Fitting a minibinder to S100-A9

How does a small protein cover a surface that is oily in some places and charged in others? This site on S100-A9, a calcium-binding protein involved in inflammation, mixes aliphatic and aromatic side chains with acidic and basic ones. Burying nonpolar surface releases water, but a charge stripped of its water needs a new partner.

The target sequence is: MTCKMSQLERNIETIINTFHQYSVKLGHPDTLNQGEFKELVRKDLQNFLKKENKNEKVIEHIMEDLDTNADKQLSFEEFIMLMARLTWASHEKMHEGDEGPGHHHKPGLGEGTP

The starting binder, a helical design of 81 residues, is: SLEDLVRERIRLIEDFIDEVERDPDGDELDIKTLKGIRAIHQHALNRGASERALRFLIMMGNAGITFVRKRRARKRAKKAQ

Backbone model:
Amino acid sequence: MTCKMSQLERNIETIINTFHQYSVKLGHPDTLNQGEFKELVRKDLQNFLKKENKNEKVIEHIMEDLDTNADKQLSFEEFIMLMARLTWASHEKMHEGDEGPGHHHKPGLGEGTP
Amino acid sequence: SLEDLVRERIRLIEDFIDEVERDPDGDELDIKTLKGIRAIHQHALNRGASERALRFLIMMGNAGITFVRKRRARKRAKKAQ
């Protein structure tokens, strides 16, 4: 019996592959330096971080915030925290439409929901 | 089971969100990080996930808790300067 990957699983693999396309084998093979992080953001997060990509100092501050051990490298785990923040921001944006027009996010609540 | 370990991460993350929200010096970016991780974990449990995906989520939950702890400690050290 073969296992079929879900869309979520394919998306996880894409995130992993994207990180590795930009990492270098100088010291630690699974880290991004500042130049590699900027390139990743410009090429692969251009829609999520469109405004931020207009100013390299903003991108540098994002990296500094994620870099908890202050070694000027991003580990994969630190990069994943950016993915979590972007996911939450997108999730909140989708709910803005639901929260305004009458509470039909839970069926059967009696407020105009189906 | 792997699903039980993911549910345990959700509970730990929820407790940590409450801790950060009660902290007068708490940082909204930490809350965003934790809520994002929780949402991804809950979505995966609701839809069902393979063993591989569950192992990834366990790593992600552990990494998120550690990341937020380190980030909060770093902020406190900078404030003490």
């Amino acid at each position: 019996m073969t296992c079929k990957m879900s869309q979520l699983e394919r998306n996880i693999e894409t995130i992993i592959n994207t990180f590795h396309q930009y990492s270098v084998k100088l010291g630690h093979p699974d880290t991004l330096n500042q130049g590699e992080f900027k390139e990743l953001v410009r090429k692969d997060l251009q829609n999520f971080l469109k405004k931020e990509n207009k100013n390299e100092k903003v991108i540098e501050h994002i990296m500094e915030d994620l870099d908890t051990n202050a070694d000027k490298q991003l580990s994969f785990e630190e990069f994943i925290m950016l993915m979590a923040r972007l996911t939450w921001a997108s999730h909140e944006k989708m709910h803005e439409g639901d929260e305004g027009p009458g509470h039909h996010h839970k069926p059967g609540l009696g407020e105009g929901t189906p | 089971s792997l699903e039980d370990l993911v549910r345990e991460r959700i509970r730990l993350i929820e407790d940590f969100i409450d801790e950060v929200e009660r902290d007068p010096d708490g940082d909204e970016l930490d809350i965003k990080t934790l809520k994002g991780i929780r949402a991804i974990h809950q979505h995966a449990l609701n839809r069902g996930a393979s063993e591989r995906a569950l192992r990834f989520l366990i790593m992600m939950g552990n990494a998120g808790i550690t990341f937020v702890r380190k980030r909060r400690a770093r902020k406190r050290a900078k404030k003490a300067q």

All structures and outcomes here are computed, and none is measured in a laboratory. Each trial makes one replacement in the parent, meaning the best design so far.

Binder Gly36, in helix 2, only grazes target Ala84 and Trp88. How does the G36Y variant fare against the parent? It is predicted to fare far worse, and glycine stays. The variant cannot be placed on the target with confidence, so its contacts are unknown. Glycine has only a hydrogen for a side chain, and it may allow a close approach that a tyrosine ring blocks.

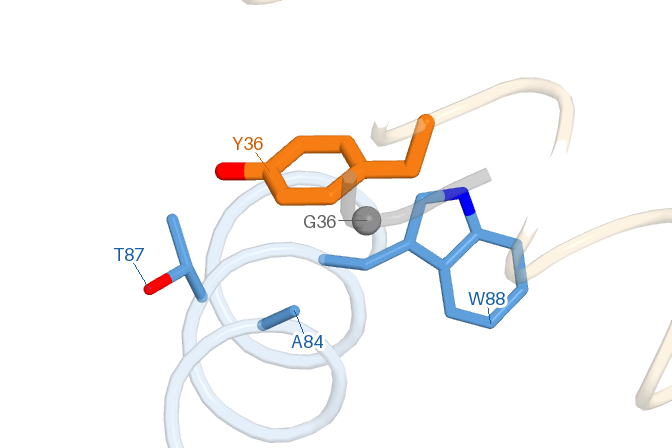
G36Y is shown near target Ala84, Thr87 and Trp88, with the old residue in gray, the new one in orange and the target's residues in blue. Only one of the repeated predictions is pictured each time, with dashes for its possible hydrogen bonds; a bond that most other predictions lack is treated as absent in the text.

Binder Arg74, in helix 3, hydrogen-bonds to the backbone of Asp67 in a target loop. Does R74K leave binding intact? Yes, predicted binding is essentially untouched, and the parent is retained. Lysine makes the same backbone bond, which suggests that either long, positive donor can serve here.

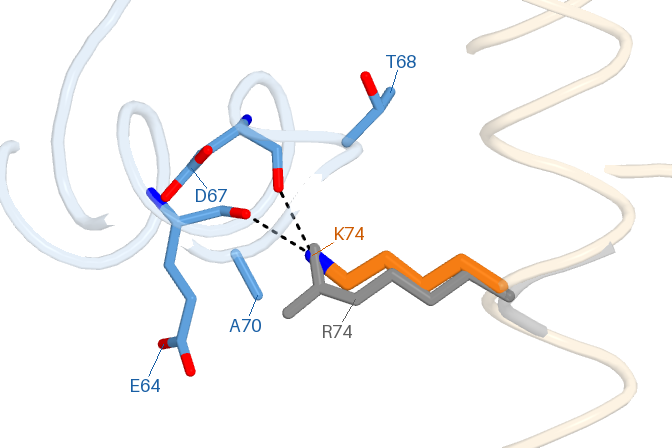
R74K is shown with target Glu64, Asp67, Thr68 and Ala70.

Binder Met59, in helix 3, lightly brushes target Phe76 and Glu77. What is the expected affinity change for M59E? A decrease, so methionine stays. No reliable arrangement of the complex emerges. A plausible reason is that the replacement brings a negative charge toward an acid and a nonpolar ring, neither of which welcomes it.

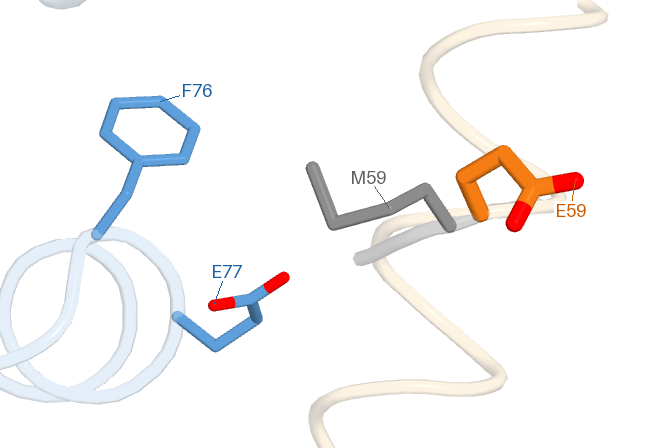
M59E is shown beside target Phe76 and Glu77.

Binder Arg52, in helix 3, forms a salt bridge with target Glu13. How does R52Y compare with the parent? It fares far better in the prediction and becomes the new parent. Tyr52 lies against target Glu9, Ile12 and Glu13, and binder Ala53 gains contact with target Leu8. The ring probably covers the isoleucine and the carbon stems of both glutamates, which may be worth more than a salt bridge competing with water.

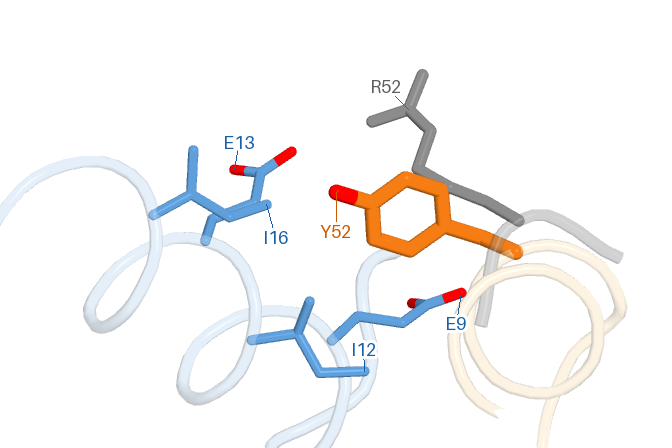
R52Y is shown with target Glu9, Ile12, Glu13 and Ile16.

In the parent carrying Tyr52, binder Gly36 still sits just within reach of target Ala84 and Trp88. Does G36Y leave binding intact in this setting? No, it severely impairs predicted binding and is set aside. Again the complex has no dependable geometry. The gain on helix 3 apparently does nothing to relieve crowding at helix 2.

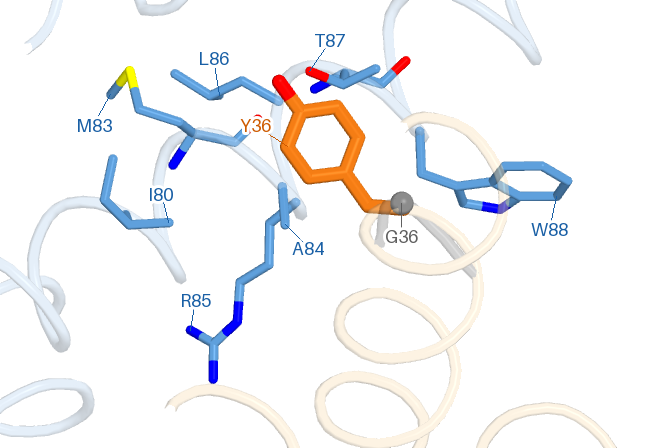
The G36Y variant is laid onto the earlier design's pose, among target residues including Ile80, Ala84, Thr87 and Trp88.

Binder Lys32, in helix 2, rests against target Trp88. What affinity change is expected for K32M? An increase, and Met32 joins Tyr52 in the parent. Methionine keeps the tryptophan contact and also meets target Arg85. Its flexible, uncharged chain probably suits both the ring and the arginine's carbon stem, without bringing another positive charge near that arginine.

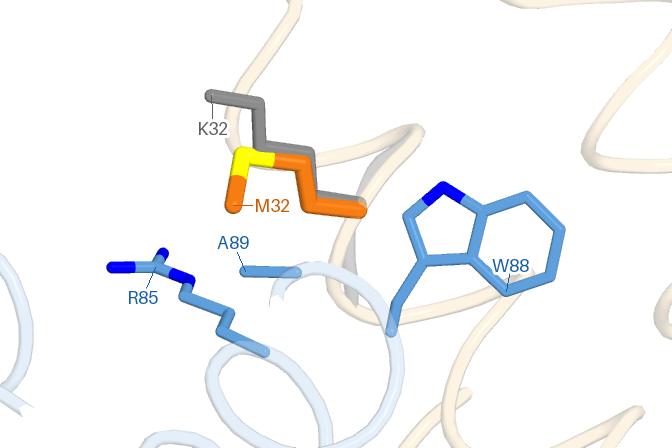
K32M is shown with target Arg85, Trp88 and Ala89.

Binder Phe67, in helix 3, nestles among target Leu66, Thr68, Glu78 and Met81. How does F67Y fare against the parent? It is predicted to fare worse, so phenylalanine stays. Tyrosine keeps those neighbors and adds hydrogen bonds to target Arg85 and the backbone of target Asp65. The contacts alone do not explain the loss. Perhaps the new bonds fail to repay the cost of taking the hydroxyl out of water.

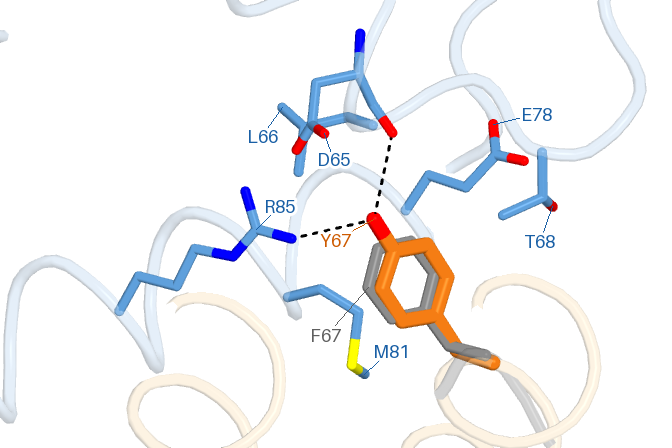
F67Y is shown among target Asp65, Leu66, Thr68, Glu78, Met81 and Arg85.

Binder Arg38, in helix 2, has only a glancing contact with target Trp88. Does R38P leave binding intact? No, modelled binding is greatly impaired, and the parent stands. Proline makes no lasting target contact, although binder Arg71 gains a hydrogen bond to the backbone of target Asp65. The damage is probably structural: proline lacks the amide hydrogen that a helix needs, and it may distort this one, which carries much of the interface.

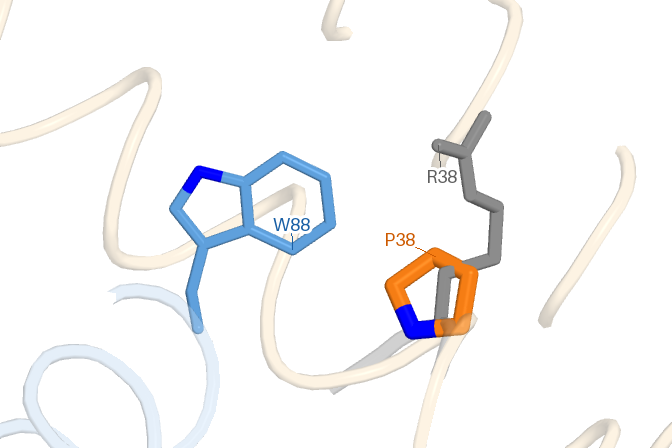
R38P is shown near target Trp88.

Binder Leu29, in helix 2, leans on target Arg85. What is the expected affinity change for L29E? A large decrease, so leucine stays. Glutamate does form a salt bridge with that arginine, but binder Met32 loses its own contact with it, and binder Ala39 loses target Trp88. The new pairing may disturb the packing along helix 2, and nearby target Asp65 may also repel the added acid.

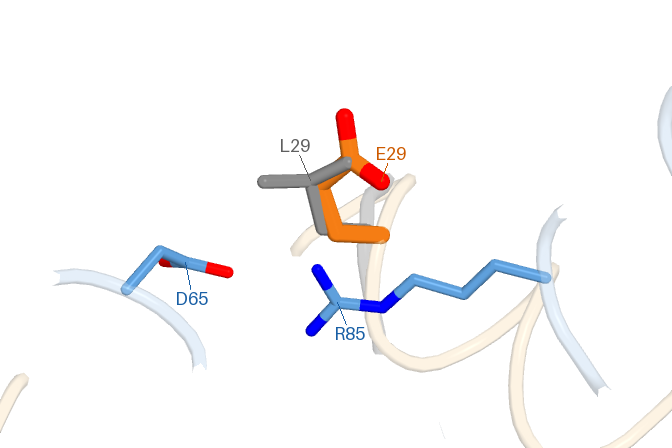
L29E is shown with target Asp65 and Arg85.

Binder Arg71, in helix 3, makes a salt bridge with target Asp65 while lying close to the like charge of target Arg85. How does R71L compare with the parent? It fares far worse in the prediction and is dropped. The variant's placement is too uncertain to assign contacts. Leucine removes both the attraction and the repulsion, so the result suggests that the link to the aspartate matters more.

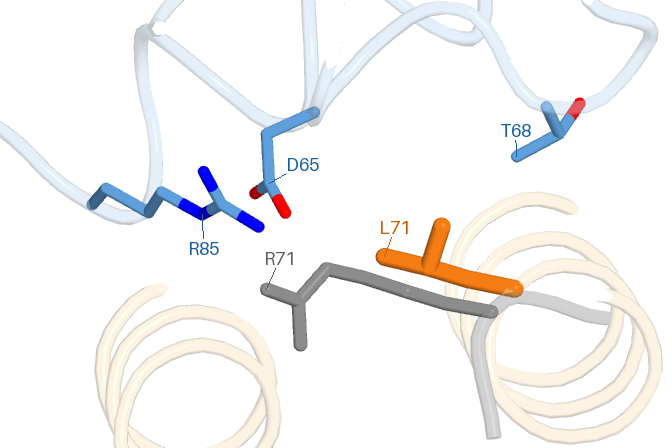
R71L is shown with target Asp65, Thr68 and Arg85.

The parent still has binder Leu29 against target Arg85. Does L29K leave binding intact? Yes, computed binding is essentially unchanged, and leucine is kept. Lysine also lies along the arginine. Binder Arg71 gains contact with target Thr68 and a hydrogen bond to the backbone of target Asp65, while binder Asp27 comes near that same acid. These favorable and unfavorable shifts may cancel.

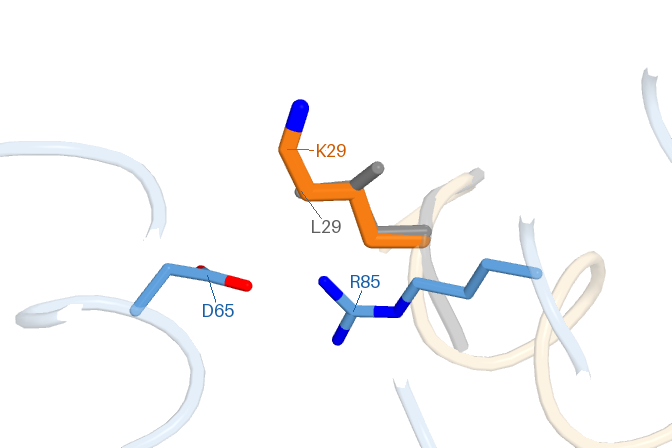
L29K is shown beside target Asp65 and Arg85.

Binder Lys70, in helix 3, touches target Thr68. What affinity change is expected for K70L? None to speak of, so lysine stays. Leucine touches the same threonine, suggesting that this contact needs carbon surface more than charge. Binder Arg71 again gains a bond to the backbone of target Asp65, and binder Asp27 again approaches that like charge.

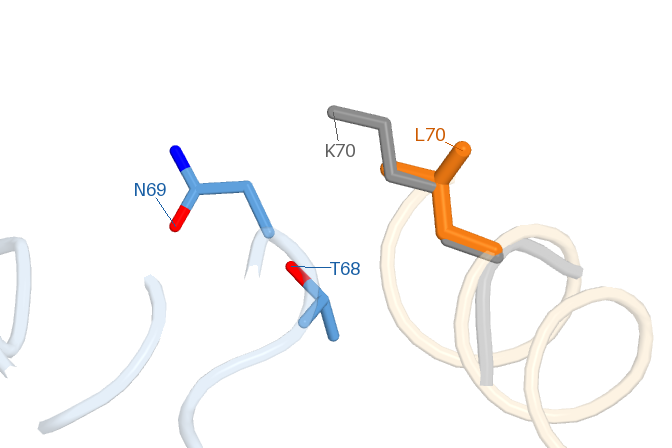
K70L is shown with target Thr68 and Asn69.

Binder Leu29 offers target Arg85 a purely nonpolar neighbor. How does L29R fare against the parent? About equally, by prediction, and the replacement is not carried forward. Arg29 contacts target Arg85 and Asp65, forming a salt bridge with the latter, and binder Arg71 gains contact with target Thr68 and a bond to the Asp65 backbone. Crowding of positive charges may offset these gains. Leucine, lysine and arginine can all lay a carbon chain along the target's arginine without adding an acid, which may be why they are interchangeable.

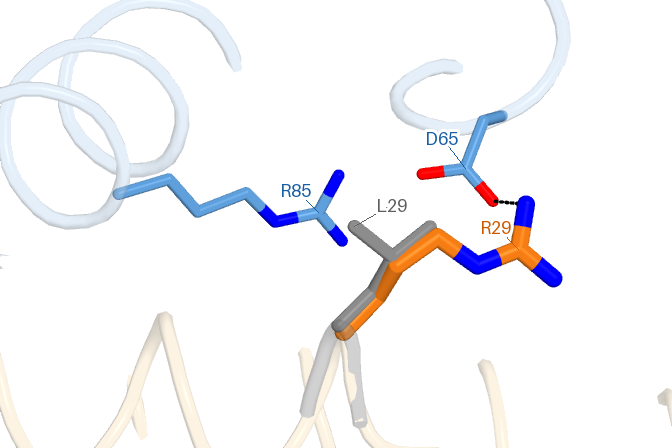
L29R is shown near target Asp65 and Arg85.

Binder Glu8, in helix 1, has no persistent contact with the target. Does E8L leave binding intact? Yes, predicted binding is essentially untouched, and the parent is unchanged. Leucine finds no steady partner either. The position probably lies too far from the interface for its charge to matter much.

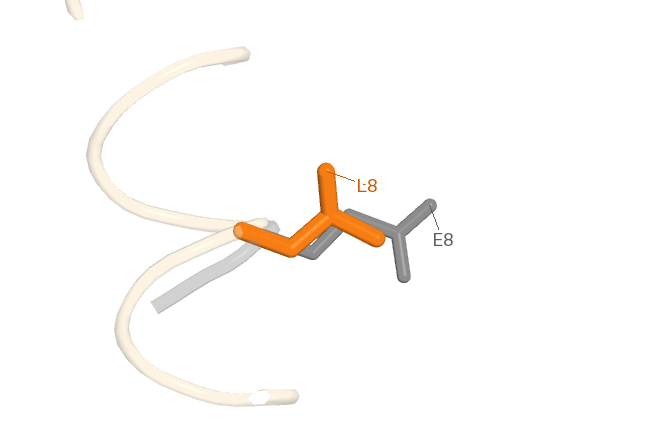
E8L is shown with no target residue close enough to be drawn.

Binder Ala39, in helix 2, sits against target Trp88. What is the expected affinity change for A39L? An increase, and Leu39 enters the parent alongside Met32 and Tyr52. Leucine packs against target His91 instead of the tryptophan. Its longer, branched side chain probably covers surface farther along the target helix than a methyl group can reach.

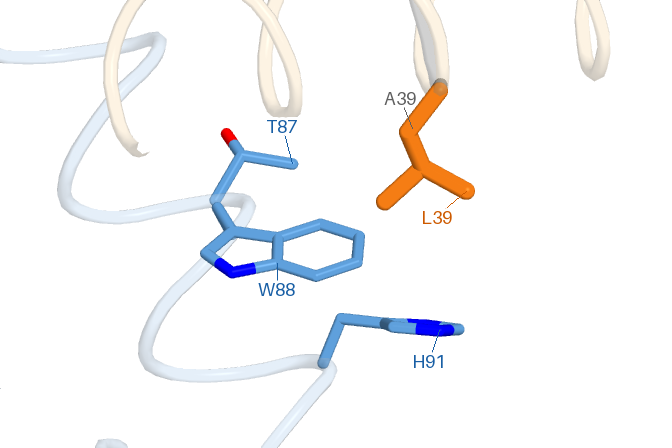
A39L is shown with target Thr87, Trp88 and His91.

Binder Gly36, now between Met32 and Leu39 on the same helix face, still skims target Ala84 and Trp88. How does G36Q compare with the parent? It is predicted to fare far worse, and glycine stays. No trustworthy placement is found. Glutamine is slimmer and more flexible than tyrosine, so their shared result points to a lack of room, though small side chains remain untested.

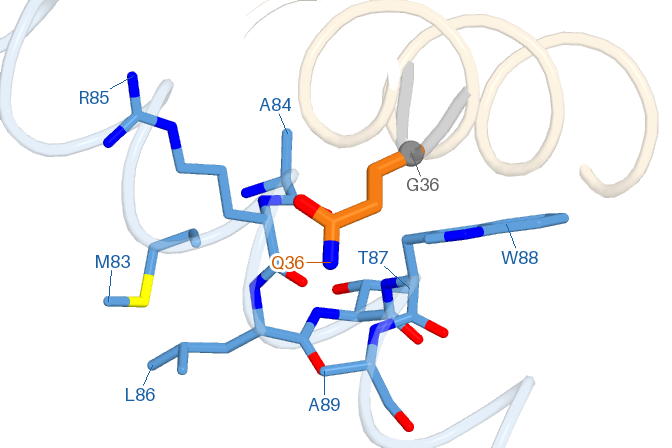
The G36Q variant is laid onto the earlier design's pose, among target residues including Ala84, Arg85, Thr87 and Trp88.

In this parent, binder Arg74 still donates a hydrogen bond to the backbone of target Asp67. Does R74K leave binding intact here? Yes, modelled binding hardly moves, and arginine is kept. Lysine preserves the bond as before, so the replacements made elsewhere seem not to alter what this position needs.

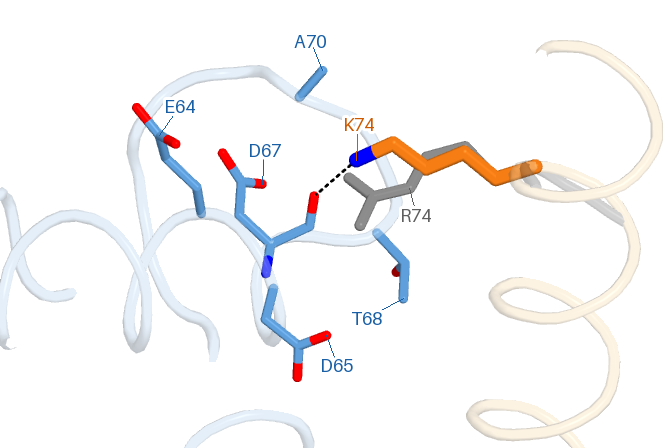
R74K is shown with target Glu64, Asp65, Asp67, Thr68 and Ala70.

The best design overall carries R52Y, K32M and A39L. It ranks far above the start in predicted binding, and its interface is modelled with confidence.

Its sequence is: SLEDLVRERIRLIEDFIDEVERDPDGDELDIMTLKGIRLIHQHALNRGASEYALRFLIMMGNAGITFVRKRRARKRAKKAQ

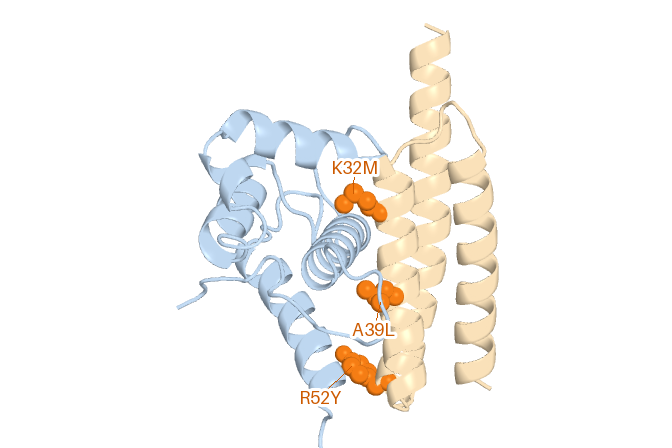
The whole final complex is shown with the target in pale blue, the binder in pale orange and the side chains that differ from the start as orange spheres.

What, then, does S100-A9 want from a binder? Along binder helix 2, the predictions favor nonpolar side chains on either side of Gly36: methionine at 32 against target Arg85 and Trp88, and leucine at 39 against target His91. Position 29 accepts leucine or a long basic residue. Binder Thr33, Lys35, Ile37 and Ile40 complete this face over target Met81, Arg85, Thr87 and Trp88, though no trial tests them.

Along binder helix 3, the predictions favor tyrosine at 52 over target Glu9, Ile12 and Glu13, phenylalanine at 67 among target Leu66, Thr68, Glu78 and Met81, and arginine at 71 paired with target Asp65. Binder Phe56 and Met60, also untested, together cover target Ile12, Phe76 and Ile80. Position 70 takes lysine or leucine, and position 74 takes arginine or lysine.

In the binder, the predictions disfavor bulk at 36, proline at 38, glutamate at 29 or 59, a ring hydroxyl at 67 and leucine at 71. On the whole they favor well-fitted packing over added polar bonds, provided the salt bridge from binder Arg71 to target Asp65 is kept.